Substitutions in a minibinder against a DUF4143 domain-containing protein

The target was a bacterial DUF4143 domain-containing protein.

Target sequence: MGHGILKALQPHLKPGASWEDFCLAQILSICGNRDAYFWGTHSGAELDLLLSHNGRRLGVEFKFTDRPATTKSMRVVQQDLMLDHLYVVHPGEHTFALDTAITAVTLQQLTAILLATN

Starting binder, 70 residues: QFPPTRNPYSLMIPIRRAEASDAPSNGGRPWVVEAQIEFRGSDDPEVRREMREYAARIVARFERIAASLP

Predicted starting complex, target first:
């Protein structure tokens, strides 16, 4: 898909949203028999993916930015879902802590985390 | 069974790989996407309507994603 934006003003072409949906599909393809959930509230807090993994409640967000940061919605999500950890998948190359129990990860690293049993 | 939440105006949408037992009811699709809305502590019909509309938009998104999965 050529990016030459988008002078055509094609509202269905949101590069970040397409990348986020692609990443979500990739994670779902490796979830095996784990149930996966979307969660959202009337007040606008959302989580793209809620998983159980090794007895822990994990949240996954996808952000098309190489400078992810914590948001108010992430804190609401952590509290309301009682998450053990929240992973923010970004297209950058590095894994780093954003805050207590919130980690920016690459798709590759999240895949490795979810495939590591025990 | 949905994980517990603390928010009375939330929705939870399961997405899972279809199993052989799903085939009669899911038309043979490779994934199952269901909309279930959990309301706790509110009778407000406007909130319920808005959450049903929200759920419909999210289900449509995830049905497109599920259709792209192997």

All structures and binding outcomes here were predicted from models of the complex, not measured.

The predicted outcome of L11R/Y54Q for target engagement was a large loss against the reference, the best design so far, which at this point was the starting binder. On the binder's first strand, L11 had packed on target F38 and paired its backbone with target G40. Y54, on the binder's helix, had touched both and hydrogen-bonded to target E46. The mutant could not be placed on the target with confidence. Polar side chains may have suited the surface around F38 poorly, but neither substitution was tested alone.

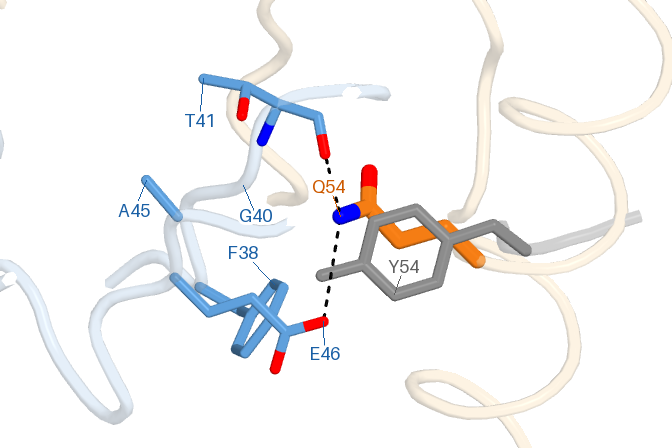
Y54Q near target F38, G40 and E46, with the old side chain gray, the new one orange and target residues blue. Only one of the repeated predictions is pictured each time, with dashes for its possible hydrogen bonds; the description keeps to bonds found in a majority of the models.

I15F/F62V rendered the binder less potent in the model. At the end of the first strand, F15 kept the backbone bond to target A36 and the contact with L28, and added packing on target A36, Y37, F38 and L49. On the helix, V62 lost the hold that phenylalanine had on target L24 and F38. Valine was probably too short to reach them, although the effects of the two changes could not be separated.

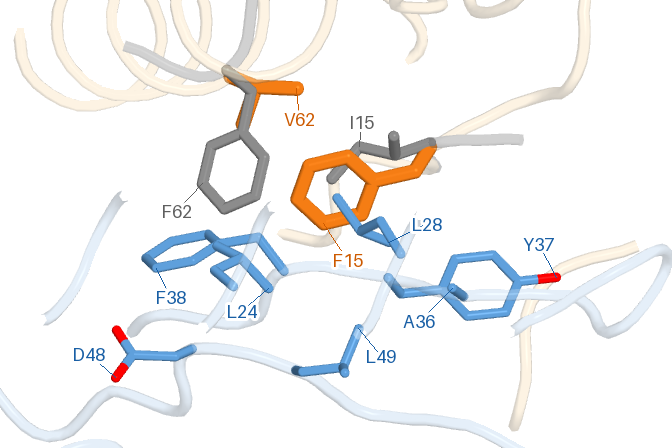
I15F/F62V with target L24, L28, A36, Y37 and F38.

In our computational screen, M12L was predicted to leave binding about unchanged. Leucine at this strand position still packed on target Y37 and W39 but no longer reached target L50, which suggested that the more distant contact was dispensable.

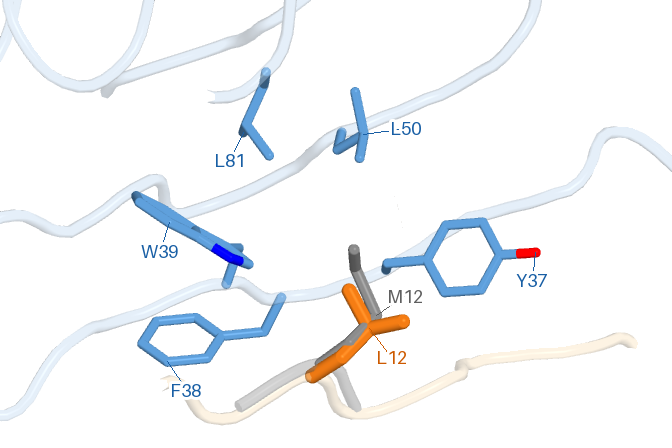
M12L beside target Y37, W39 and L50.

For R16I/F62K, the computed outcome was a large loss. Binder R16 had made no steady contact, and isoleucine only grazed target N33. K62 still touched target F38 but not L24, and binder I65 lost its packing on target A25. Poorer coverage of this hydrophobic patch was a plausible cause, though removing R16 may also have mattered.

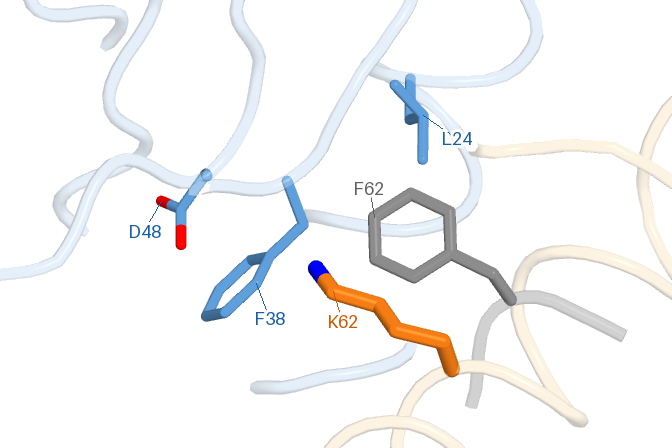
F62K with target L24, F38 and D48.

I58L made the binder less potent by prediction. Both isomers packed on target F38 from the helix, but nearby, binder Y54 lost its contact with F38 and binder R61 its salt bridge to target D48. The different branching may have disturbed how these neighbors sat.

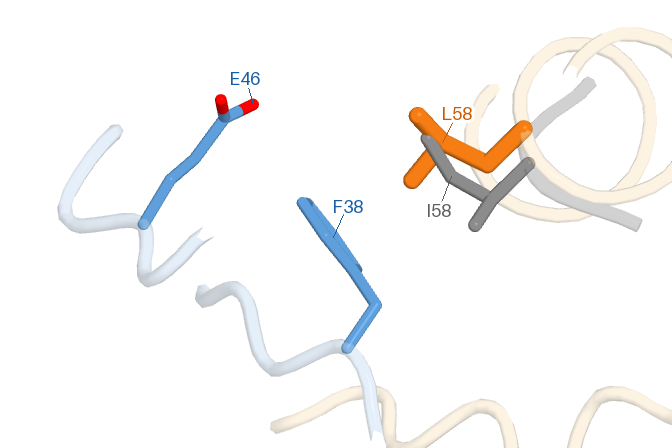
I58L near target F38 and E46.

F2P/Y54R was predicted to weaken binding. In the N-terminal loop, F2 had packed on target Y37, which proline hardly reached. R54 gave up tyrosine's packing on target F38 and G40 for a salt bridge to target E46 and hydrogen bonds to the target backbone at T41 and A45. Both positions shed aromatic packing, and either could have been responsible.

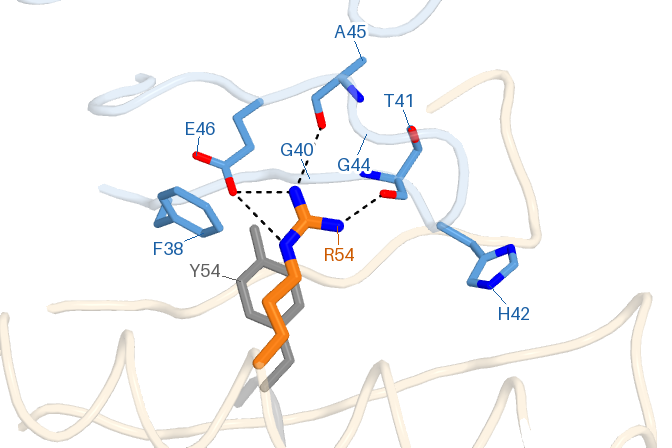
Y54R with target F38, G40, T41, A45 and E46.

The modeled outcome of L11V/R61F was essentially no change. V11 kept the backbone pairing with target G40 but lost contact with F38. On the helix, F61 exchanged salt bridges to target D21 and D48 for packing on target I5 and L24. The new hydrophobic contacts may have offset the losses.

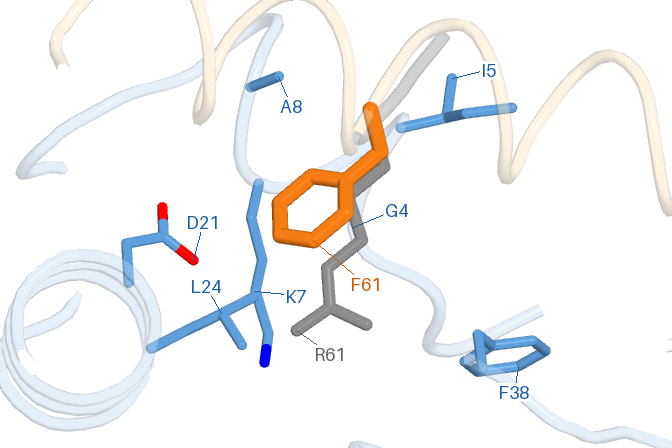
R61F near target I5, D21 and L24.

P14R rendered the binder far more potent in the model, and this mutant became the reference. Proline in the first strand had packed on target Y37. Arginine kept that contact and added a salt bridge to target D35. The gain probably came from pairing a positive charge with this acidic loop residue, and perhaps also from relieving the strand of proline's backbone constraint.

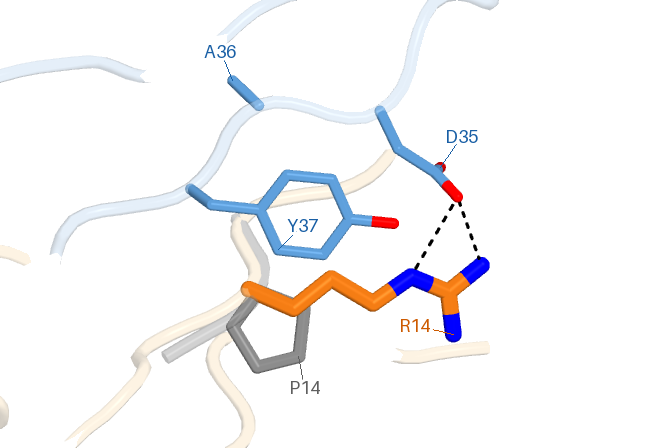
P14R beside target D35, A36 and Y37.

The screen predicted little change for Y54R/I58L against the new reference. R54 again replaced aromatic packing with a salt bridge to target E46 and a bond to the target backbone at T41, while L58 stayed on target F38. Binder E50 lost its bond to target H42, and binder R61 its bridge to D48. The contacts did not explain why I58L was tolerated here after faring worse alone.

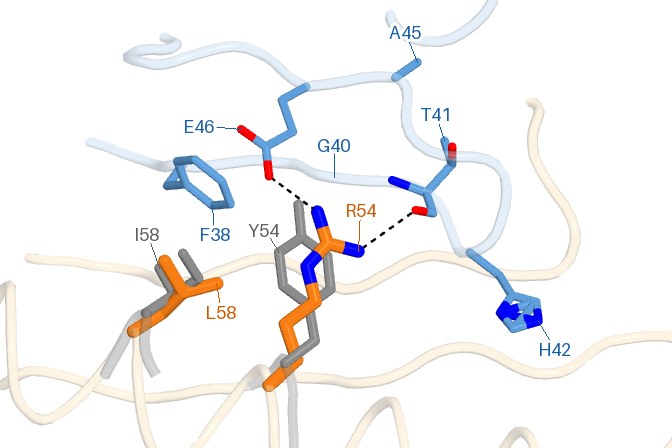
Y54R/I58L with target F38, T41 and E46.

The predicted outcome of L11F/E19R was an improvement, and both substitutions were carried into the reference. In the preceding model, L11 had made only its backbone bond to target G40. Phenylalanine kept this and packed on target F38 and G40, where the lack of a glycine side chain plausibly left room for a ring. In the loop after the strand, E19 had made no steady contact, whereas R19 formed a salt bridge to target D35. Either change, or both, could have supplied the gain.

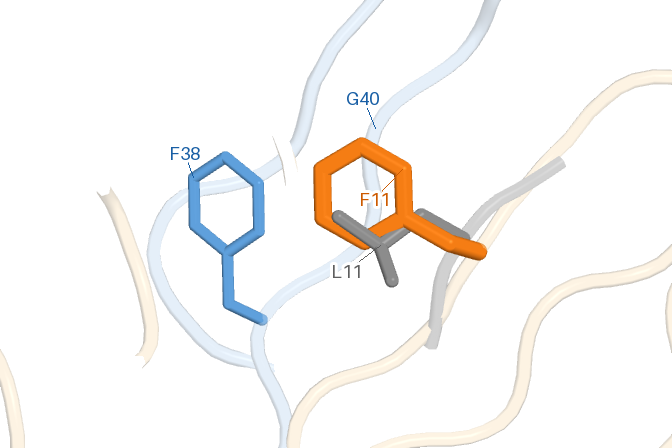
L11F against target F38 and G40.

S25R left the binder neither more nor less potent in the model. Neither side chain at this loop position made steady contact with the target, so the added charge apparently found no partner.

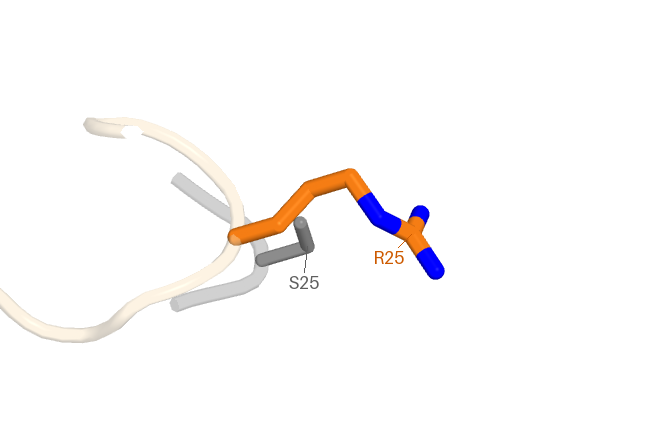
S25R, with no target residue close enough to be drawn.

V47E was predicted to leave binding much as it was. Valine and glutamate both packed on target H42 from the helix, and the carboxylate formed no new polar contact.

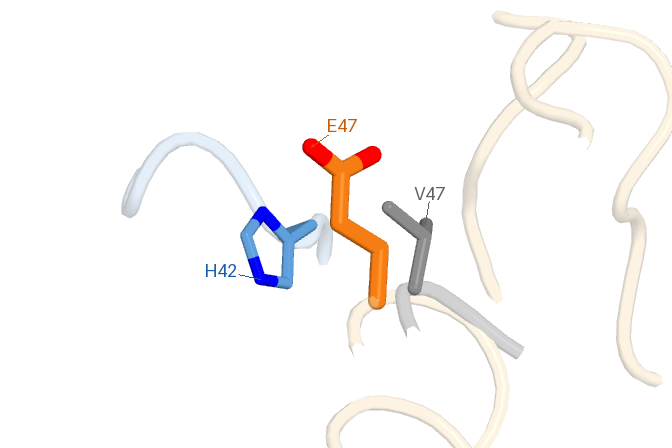
V47E beside target H42.

For M51L, the computed outcome was no appreciable change. Leucine took over methionine's packing on target T41 and H42, so either hydrophobic side chain seemed adequate on this part of the helix. Contacts shifted elsewhere, including loss of the bridge from binder R19 to target D35, with no evident net cost.

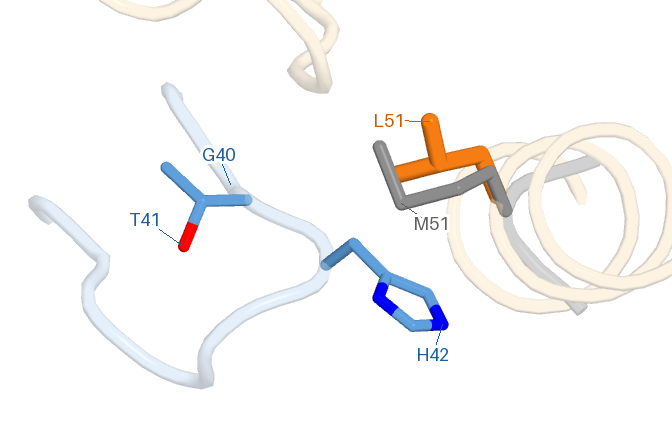
M51L with target G40, T41 and H42.

F62R left the binder's predicted potency about the same. Arginine packed on both target L24 and F38, as phenylalanine had, and hydrogen-bonded to the target backbone at D48. Valine and lysine had each lost L24, so reaching both hydrophobic residues may have mattered more than aromaticity, although those earlier mutants carried second substitutions.

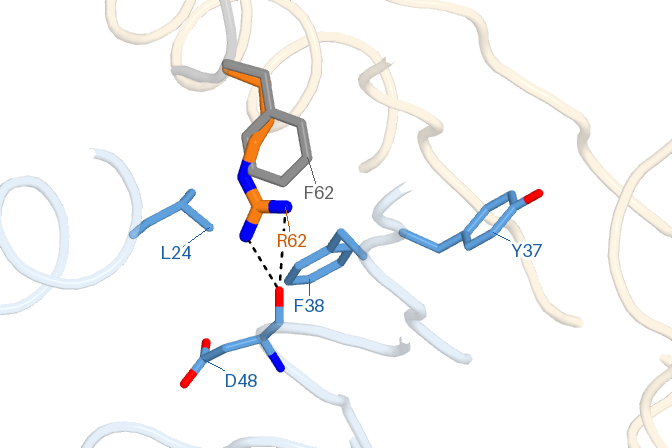
F62R near target L24, F38 and D48.

In the screen, T5D/Y9N was predicted to have little effect on binding. In the N-terminal loop, D5 traded threonine's bond to the backbone of target D80 for packing and a hydrogen bond with target W39. N9 preserved the strand's pairing with target H42, a backbone interaction that did not require tyrosine.

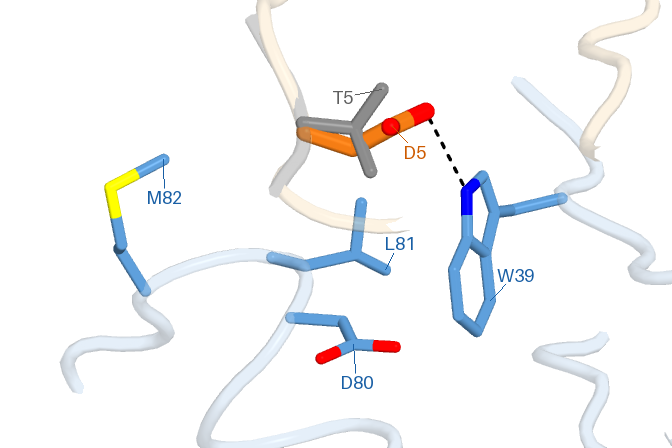
T5D with target W39, D80 and L81.

The modeled outcome of M12L, retried on the current reference, was again no real change. Methionine no longer reached target L50 in this background, and leucine matched its packing on target Y37 and W39.

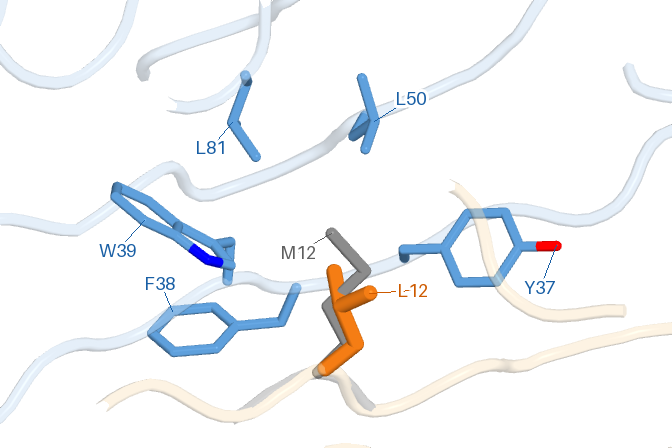
M12L near target Y37, W39 and L50.

S10M rendered the binder less potent in the model. Serine in the first strand had hydrogen-bonded to target W39 and packed on W39 and T41, whereas methionine kept only the packing on W39. Binder T5, R6 and N7 also lost contacts with target D80 or W39. The site appeared to prefer a small hydroxyl side chain, with extra bulk perhaps unsettling the adjacent loop.

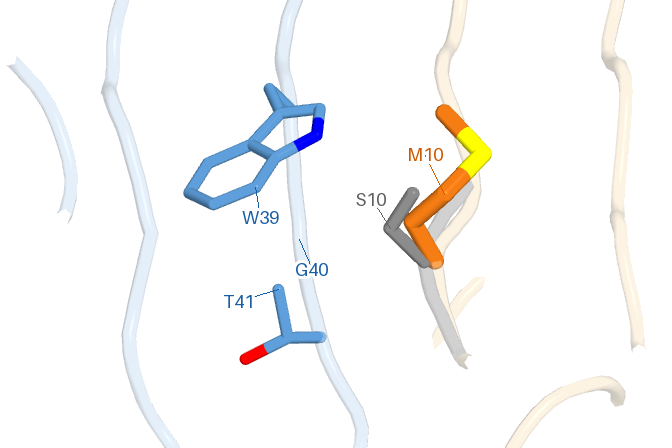
S10M beside target W39, G40 and T41.

I15Y was predicted to leave binding roughly unchanged. Tyrosine retained isoleucine's packing on target L28 and A36 and its backbone bond to A36. Binder F62 gained contact with target L28 as binder W31 lost it. Position 15 thus seemed to accept a ring, consistent with F62V having been the costly half of I15F/F62V.

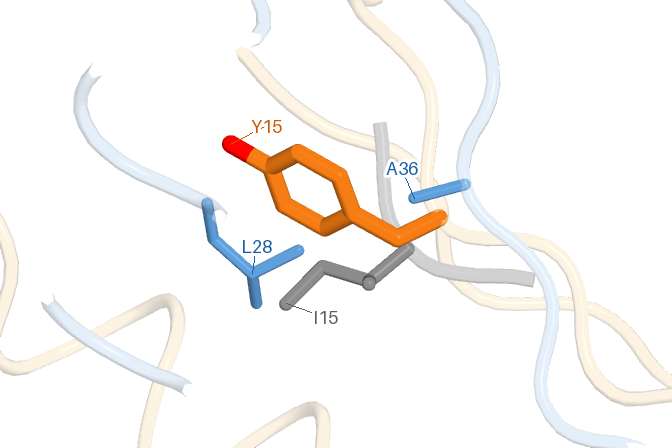
I15Y with target L28 and A36.

The best design overall carried L11F/P14R/E19R. It had a confidently modeled interface and was predicted to bind far better than the starting binder.

Final sequence: QFPPTRNPYSFMIRIRRARASDAPSNGGRPWVVEAQIEFRGSDDPEVRREMREYAARIVARFERIAASLP

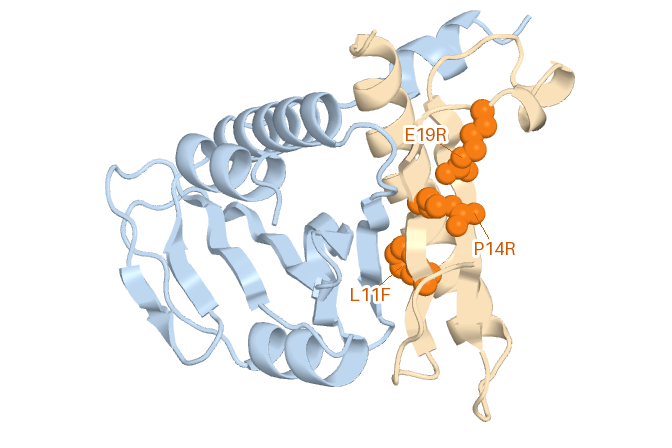
The final complex, with the target pale blue, the binder pale orange and side chains that differ from the start as orange spheres.

The predictions favored a binder strand paired along target A36 to H42 through the backbone of binder positions 9, 11, 13 and 15, with the N-terminal loop lying against target Y37 and D80. The clearest gain came from arginine at binder position 14, beside target D35 and Y37. In the final model it packed on both while binder R19 supplied the salt bridge, suggesting a preference for positive charge around D35. Along the strand, the models favored serine at 10 for target W39, phenylalanine at 11 over F38 and G40 (tested only with E19R), methionine or leucine at 12, and isoleucine or tyrosine at 15.

On the binder's helix, the predictions favored covering target F38 and L24 with Y54, I58 and a side chain at 62 able to reach both, either phenylalanine or arginine. Binder positions 9, 25, 47 and 51 tolerated the substitutions tried. The models argued against bulk at binder position 10 and gave no reason to prefer leucine at 58. On the less certain evidence of paired substitutions, they also disfavored valine or lysine at 62, proline at 2, and making 11 and 54 polar together.